Q: The target is a bacterial AraC family transcriptional regulator: MLEPHAETFFAEVGRPVVARSAAYPDGHSIRPHRHRRHQLLTSTRGVVVVSAADGAWVAPPQRGMWIPAGITHSVRMVGAVRVNSLYFDPESIAGMPEHCQVVGVSPFMRSLIEEAVRLPREYDVDGREGALMRLVEHEIHQLPHLPLSLPLPAREDLARRCRAFLRRPDVHETIGAWCDALGLNRRSFTRLFRRETGMTFMTWRQQACLVTALPRLAAGETVTSVAMALGYDNPAAFTAMFQRALGVPPRSYFREARAGDDAAGSSGTGAAPATRRHAFPSDPC

The starting design is a 63-residue minibinder: NEEIDRLIKLARKLKRKLARVEAAGDSASNQRAAKILRTLIMALSIMIKVWAEGDPEPLKGIN

This is the structural model for those sequences.
Amino acid sequence: MLEPHAETFFAEVGRPVVARSAAYPDGHSIRPHRHRRHQLLTSTRGVVVVSAADGAWVAPPQRGMWIPAGITHSVRMVGAVRVNSLYFDPESIAGMPEHCQVVGVSPFMRSLIEEAVRLPREYDVDGREGALMRLVEHEIHQLPHLPLSLPLPAREDLARRCRAFLRRPDVHETIGAWCDALGLNRRSFTRLFRRETGMTFMTWRQQACLVTALPRLAAGETVTSVAMALGYDNPAAFTAMFQRALGVPPRSYFREARAGDDAAGSSGTGAAPATRRHAFPSDPC
Amino acid sequence: NEEIDRLIKLARKLKRKLARVEAAGDSASNQRAAKILRTLIMALSIMIKVWAEGDPEPLKGIN
């Protein structure tokens, strides 16, 4: 399913969603590649590590990995893994995230995926098979889009350090400092951190910085003030990180949050909710 | 402390706005706003728990 032939597999299929299942041995790696369709990558057992230009993510069986169309990514299997994937035609689905993220996979959605991978590629669009796949489209489209994922580890010493970082974030804090504090070498730390959090330390650190920044920006603090508090040398570096992670610069992000208040969409001609400011009293940026 | 109280007040305000946006229909603008509001509420929830110094359970990325 993540083979060099993935583009050929999908190019001949006139369906909005197709599904594929494949089994891989422990340690298997799929070289960097990309394909035209969006991918939801899940596993029924084992752990999958997905790497792209902007980070690396770990998807244990209770979670899935959203990989937008055209994003170059590689995959590594930890343990023997059965990968079940859905591939969505981007012209059939709108409003999907434009960057990689980990998502939750409910028991209902998992059952839908297990059925979907048993269908022929050119399934009957008008019967039960088509109904199943339309429900899959509805479920993936209806999932809460949380581009921010910040799992905290269960292991107490690591969790305590994660909480301490969230109270006093510093973008320059190094993996070496964490290794020293926990008495672990780098390989042991990396393995532990991925197992406990589902992501690399570097990805987790970026998400943690966003988690601490978002409330302050929402409360009206400036981009400059927030960037300096996180240890960025300048606001442009923070803005670039924010845009990579959330898809838009901070100013646009909070503008879009206010736009929902108008009820008439983004082309408002007046202040429809006259008695209340938007949820953000002023633009943070 | 006062910072925790401000975060809680903001989270409540954003939750009420989210409810209104979800009730107002499924326009593209409302869908984008709702996604952003859910993300902000999640970030606030995490930080409130961290500052309260409770022992929160590990989060799965969706609140």
């Amino acid at each position: 399913m993540l083979e060099p032939h993935a583009e050929t597999f999908f190019a001949e299929v006139g369906r909005p969603v197709v599904a594929r299942s494949a089994a891989y041995p422990d340690g298997h790696s799929i070289r960097p590649h990309r394909h035209r369709r969006h991918q939801l990558l899940t596993s029924t057992r084992g752990v999958v590590v997905v790497s792209a230009a902007d980070g690396a993510w770990v998807a244990p069986p209770q979670r899935g990995m959203w990989i937008p169309a055209g994003i170059t990514h590689s995959v590594r299997m930890v343990g023997a893994v059965r990968v079940n994937s859905l591939y969505f035609d981007p012209e059939s689905i709108a409003g999907m995230p434009e960057h990689c993220q980990v998502v939750g996979v409910s028991p209902f959605m998992r059952s839908l995926i297990e059925e979907a991978v048993r269908l022929p590629r050119e399934y009957d669009v008008d019967g039960r098979e088509g109904a199943l796949m339309r429900l899959v489209e509805h479920e993936i489209h209806q999932l809460p889009h949380l581009p921010l994922s910040l799992p905290l580890p269960a292991r107490e010493d690591l969790a305590r350090r994660c909480r301490a970082f969230l109270r006093r974030p510093d973008v320059h804090e190094t993996i070496g400092a964490w290794c020293d504090a926990l008495g672990l070498n780098r390989r042991s730390f990396t393995r532990l951190f991925r197992r406990e959090t589902g992501m690399t330390f570097m990805t987790w650190r970026q998400q943690a910085c966003l988690v601490t920044a978002l409330p302050r920006l929402a409360a009206g603090e400036t981009v400059t003030s927030v960037a300096m508090a996180l240890g960025y040398d300048n606001p442009a570096a923070f803005t670039a990180m924010f845009q990579r992670a959330l898809g838009v610069p901070p100013r646009s992000y909070f503008r879009e949050a206010r736009a929902g208040d108008d009820a008439a969409g983004s082309s408002g001609t007046g202040a429809a909710p006259a008695t209340r400011r938007h949820a953000f009293p002023s633009d943070p940026c | 402390n006062e910072e925790i109280d401000r975060l809680i007040k903001l989270a409540r305000k954003l939750k009420r706005k989210l409810a209104r946006v979800e009730a107002a229909g499924d326009s593209a603008s409302n869908q984008r706003a709702a996604k952003i509001l859910r993300t902000l509420i999640m970030a606030l929830s995490i930080m409130i728990k961290v500052w309260a110094e409770g022992d929160p359970e590990p989060l799965k990325g969706i609140n």

Where does it sit?

A: Its second helix covers a hydrophobic target patch including Leu148, Leu166, Val211 and Pro215, bordered by Arg163 and Arg167. All structures and binding effects here are computed, not measured.

Q: Binder Lys35, in that helix, rests against target His145. What does Lys35Glu do?

A: It is predicted to bind better and is kept. The pose shifts, Glu35 meets target Pro144, and binder Arg32 gains a salt bridge to target Glu256, so the benefit may be indirect.

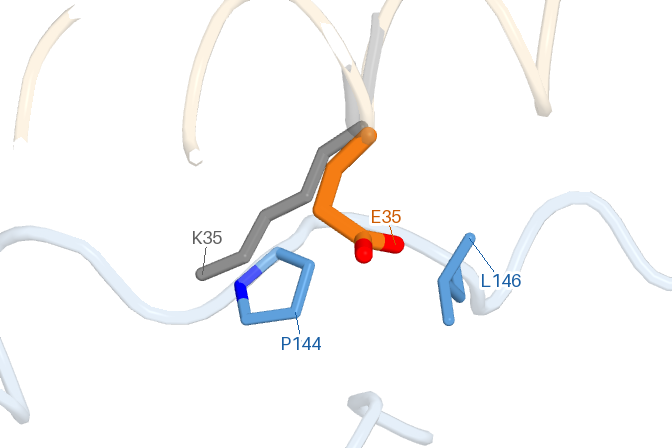
Lys35Glu near target Pro144 and Leu146, with poses overlaid, the old side chain gray, the new orange and target residues blue. In every panel, a dashed line is a polar contact in that particular model; the text goes by what most predictions agree on, which may be fewer bonds.

Q: Leu10, in the binder's first helix, touches target Ala218 and Ala219, while binder Ala28 has no lasting contact. What about Leu10Trp with Ala28Leu?

A: The pair is expected to reduce affinity sharply and is dropped. Trp10 adds target Pro215, and Leu28 stays unengaged. The indole may be too bulky here, though neither substitution is tested alone.

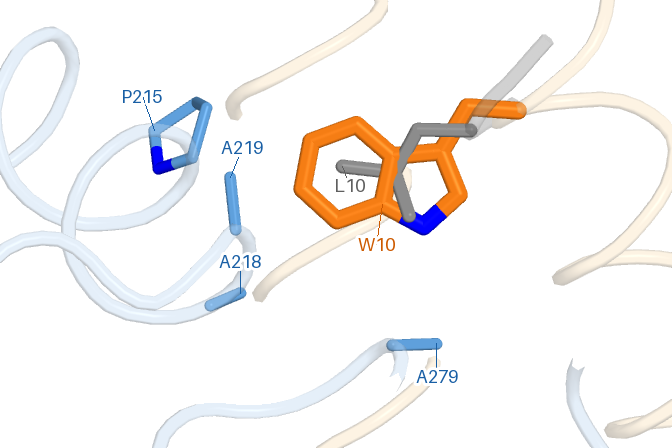
Leu10Trp beside target Pro215, Ala218 and Ala219.

Q: Binder Met42 lies against target Leu148, and binder Leu44 against target Pro215. How do Met42Gln and Leu44Thr fare?

A: Predicted binding improves, and both carry forward. In a shifted pose, Gln42 touches target Leu146 and Leu148 and hydrogen-bonds to the latter's backbone, while Thr44 only grazes Pro215. Satisfying a backbone polar group may help, but the credit cannot be divided.

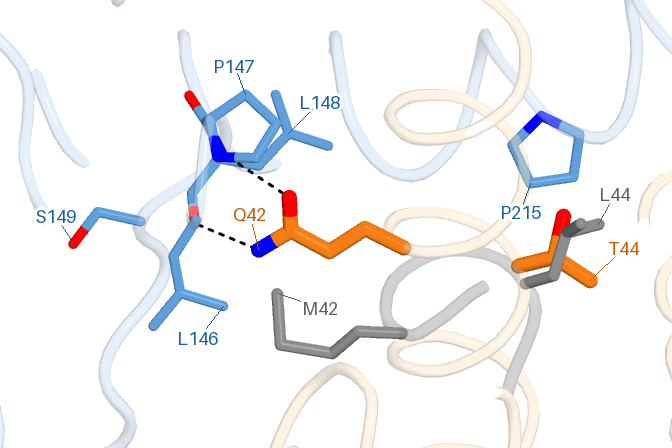
Met42Gln and Leu44Thr with target Leu146, Leu148 and Pro215.

Q: Binder Leu10 now contacts target Pro215 and Ala218. And Leu10Ile?

A: Expected affinity is about the same, so leucine stays. The binder shifts and Ile10 meets target Pro215 and Ala219, apparently trading one hydrophobic fit for another.

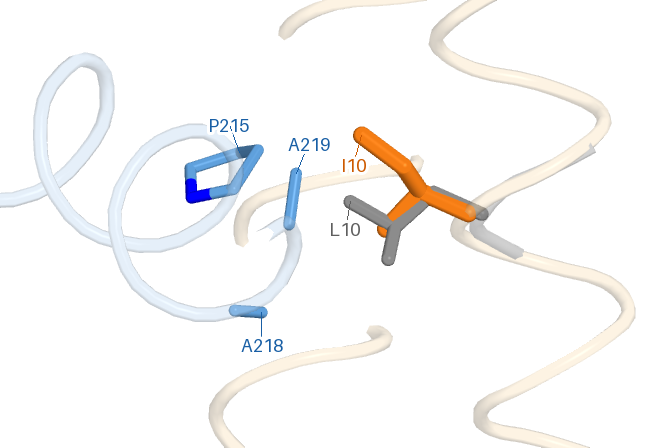
Leu10Ile, poses overlaid, with target Pro215, Ala218 and Ala219.

Q: Binder Lys17 brushes target Asp261, binder Lys49 has no steady partner, and binder Glu53, in a loop, skims target Arg163 and Arg167. What follows from Lys17Gln, Lys49Tyr and Glu53Asp?

A: This candidate is predicted to bind better and becomes the best design so far. Tyr49 nestles against target Val49, Val58 and Leu152, Asp53 forms salt bridges with both arginines, and Gln17 remains marginal. The pose shifts, and binder Glu35 and Thr39 engage target Arg63. Covering hydrophobic surface with a ring and pairing charges could both contribute.

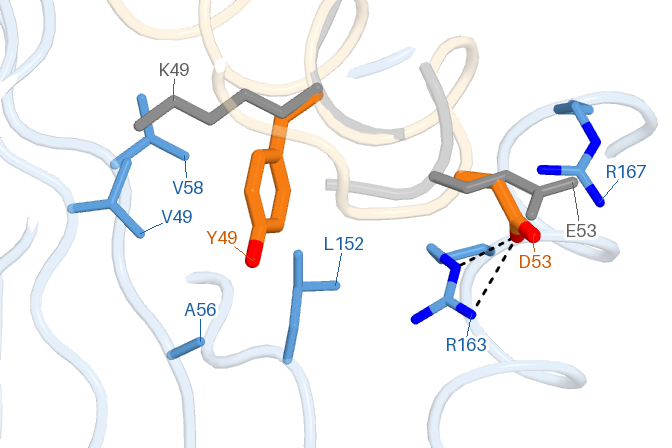
Lys49Tyr and Glu53Asp, poses overlaid, with target Val49, Val58, Leu152, Arg163 and Arg167.

Q: Glu57, in the binder's third helix, forms a salt bridge with target Arg76. What happens with Glu57Lys?

A: Predicted binding hardly changes, and glutamate stays. Lys57 loses the bridge and just reaches target Val78, suggesting that this charge pair contributes little.

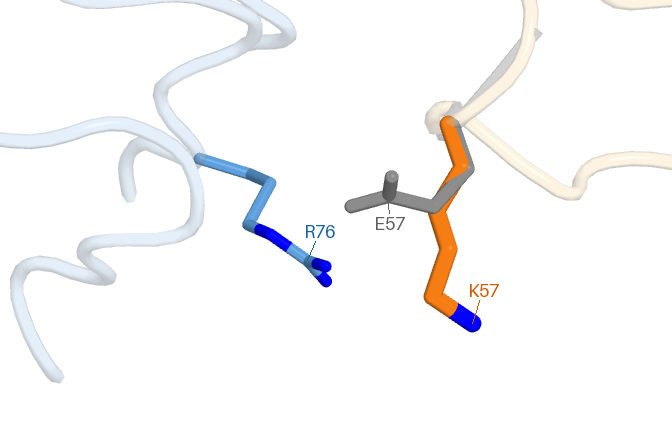
Glu57Lys beside target Arg76.

Q: Binder Leu18 touches target Gln62, and binder Glu35 pairs with target Arg63. Binder Val50 sits against target Arg163 and Leu166, its backbone hydrogen-bonded to Arg167. What of Leu18Lys, Glu35Tyr and Val50Glu?

A: They are predicted to bind far worse, and none is kept. Lys18 and Tyr35 hold no steady contacts. Glu50 gains a salt bridge to Arg163 but lies against target Leu152 and Leu166. Placing a charge among leucines may be costly, as may the lost contacts.

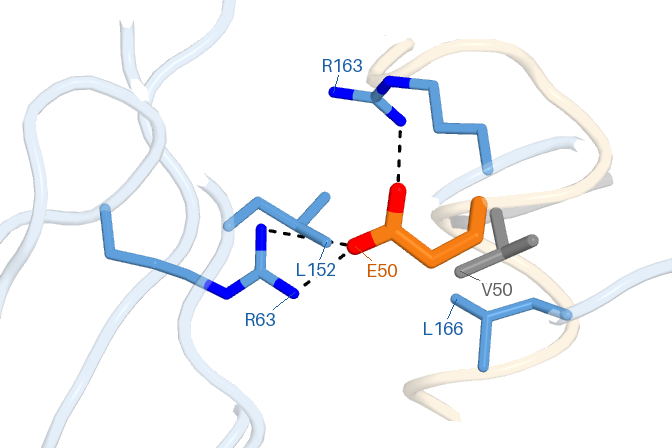
Val50Glu, poses overlaid, with target Leu152, Arg163 and Leu166.

Q: Binder Gln42 now hydrogen-bonds to target Arg63 and touches Leu148. Binder Gln17 grazes target Asp261, and binder Ser45 skims target Val58 and Pro60. How about Gln17Lys, Gln42Trp and Ser45Ala?

A: Modelled affinity stays level, so these are set aside. Lys17 pairs with Asp261, Ala45 brushes Val58, and Trp42 spreads over target Pro60, Leu148, Ser149, Leu150 and Val211. The lost hydrogen bond and lost packing nearby may offset those gains.

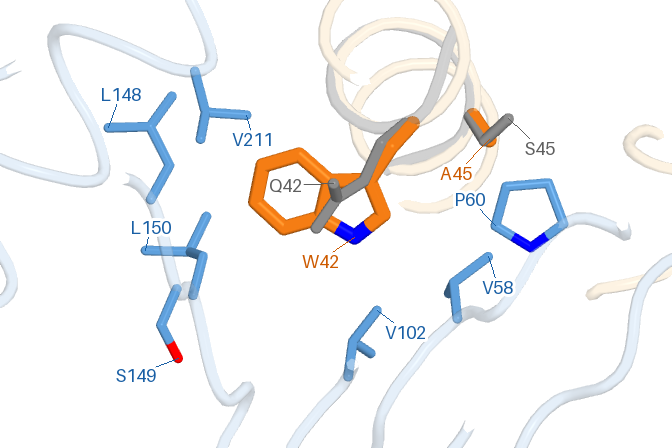
Gln42Trp and Ser45Ala with target Val58, Pro60, Leu148 and Val211.

Q: Binder Pro56, in the third helix, leans on target Arg76. What does Pro56Ser do?

A: It is predicted to bind about as well, and proline remains. Ser56 lightly touches target Val49, Arg76 and Val78, so the ring seems dispensable.

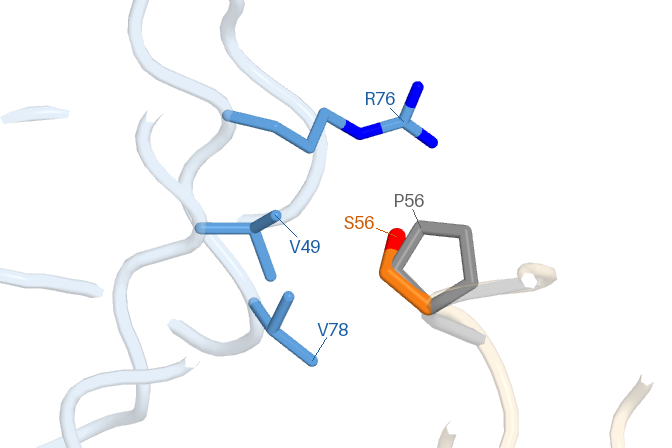
Pro56Ser near target Val49, Arg76 and Val78.

Q: Binder Val21 contacts target Gly260, and binder Glu35 has its bridge to target Arg63. And Val21Ala with Glu35Gln?

A: Little change in affinity is expected, and neither is adopted. Both contacts become faint, which suggests that neither is essential.

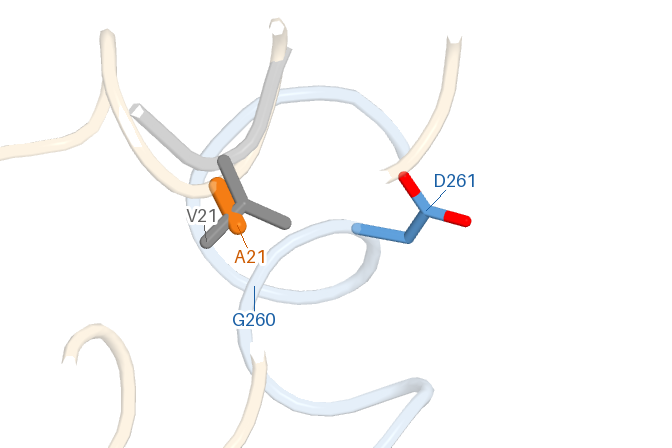
Val21Ala near target Gly260 and Asp261.

Q: Binder Leu37 has no stable contact, binder Ile46 meets target Val211, and binder Pro56 meets target Arg76. What about Leu37Arg, Ile46Val and Pro56Ile?

A: Predicted binding is much worse, and the candidate is discarded. It cannot be placed reliably, so contacts offer no explanation.

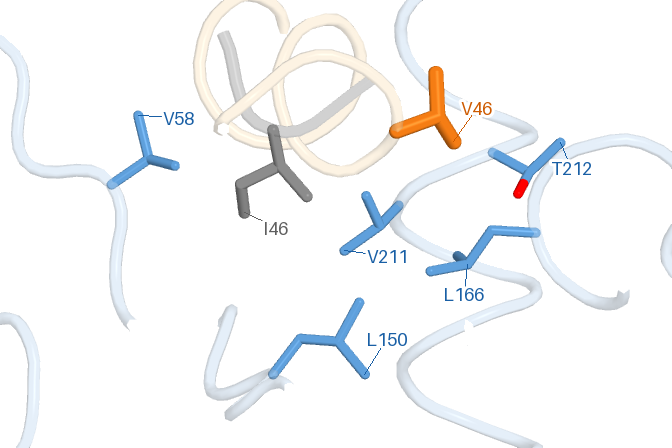
Ile46Val, laid onto the earlier pose, near target Leu150, Leu166 and Val211.

Q: How does Gln42Trp fare alone, replacing the glutamine that contacts target Arg63 and Leu148?

A: It is expected to leave affinity much the same, so glutamine stays. Trp42 again covers a broad patch, but the hydrogen bond goes, and binder Thr39 and Ile41 lose packing on target Leu148 and Pro60, respectively. The ring may simply take over its neighbours' work.

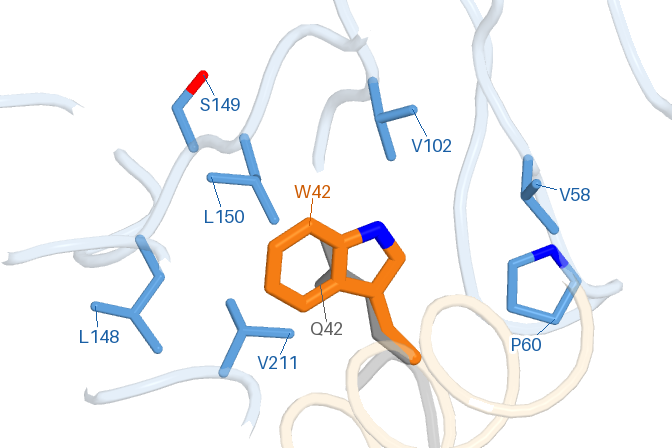
Gln42Trp with target Pro60, Leu148, Leu150 and Val211.

Q: Binder Leu14 lacks a steady partner. Binder Gln42 contacts target Arg63 and Leu148, and binder Val50 contacts target Arg163, Leu166 and Arg167. What comes of Leu14Ile, Gln42Leu and Val50Lys?

A: They are expected to reduce affinity greatly and are not kept. The binder adopts a different pose, with Leu42 and Lys50 disengaged and Ile14 grazing target Phe108. The target's arginines may repel Lys50, though its effect is not isolated.

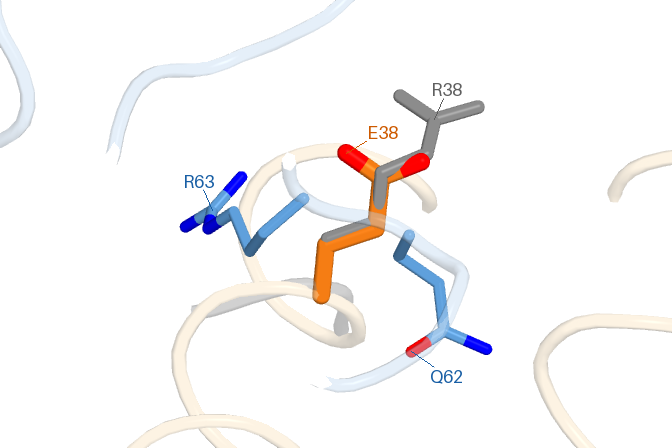
Arg38Glu beside target Gln62 and Arg63.

Q: Where does Arg38Glu fit in? Binder Arg38 rests on target Gln62.

A: It comes just before the Leu14Ile, Gln42Leu and Val50Lys candidate, from the same best design so far. Predicted binding is similar, and arginine stays. Glu38 keeps Gln62 and pairs with target Arg63, but binder Glu35 loses that bridge, probably an even exchange.

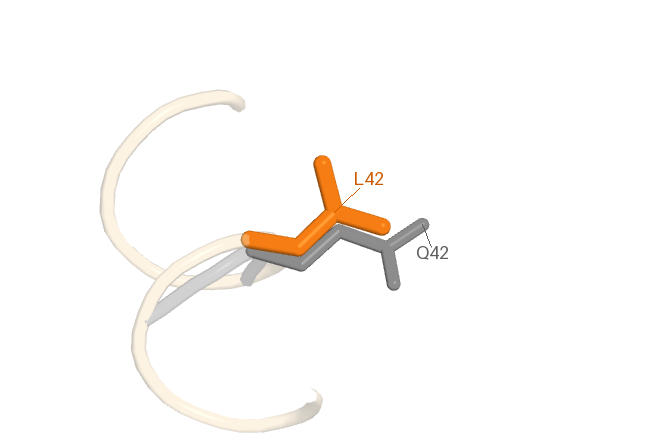
Gln42Leu, poses overlaid, with no target residue close enough to draw.

Q: Which design is best overall?

A: The one carrying Lys17Gln, Lys35Glu, Met42Gln, Leu44Thr, Lys49Tyr and Glu53Asp. It has a confidently modelled interface and is predicted to bind far better than the start: NEEIDRLIKLARKLKRQLARVEAAGDSASNQRAAEILRTLIQATSIMIYVWADGDPEPLKGIN

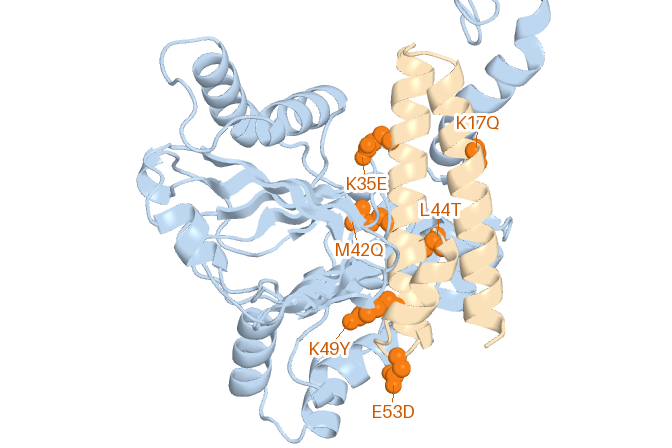
The final complex, target pale blue and binder pale orange, with substituted side chains as orange spheres.

Q: What does this target want from a binder?

A: The predictions favor a hydrophobic helical face, with binder Ile36, Leu40, Ala43, Ile46, Met47 and Val50 running from target Tyr253 past Val211 to Leu166. Around it, they favor an aromatic at binder position 49, a short acid at 53 facing target Arg163 and Arg167, and glutamate over lysine at 35. Position 42 accepts glutamine or tryptophan, and 38, 56 and 57 tolerate change. They disfavor a bulky ring at 10 and either charge at 50, although both cautions rest on combined substitutions.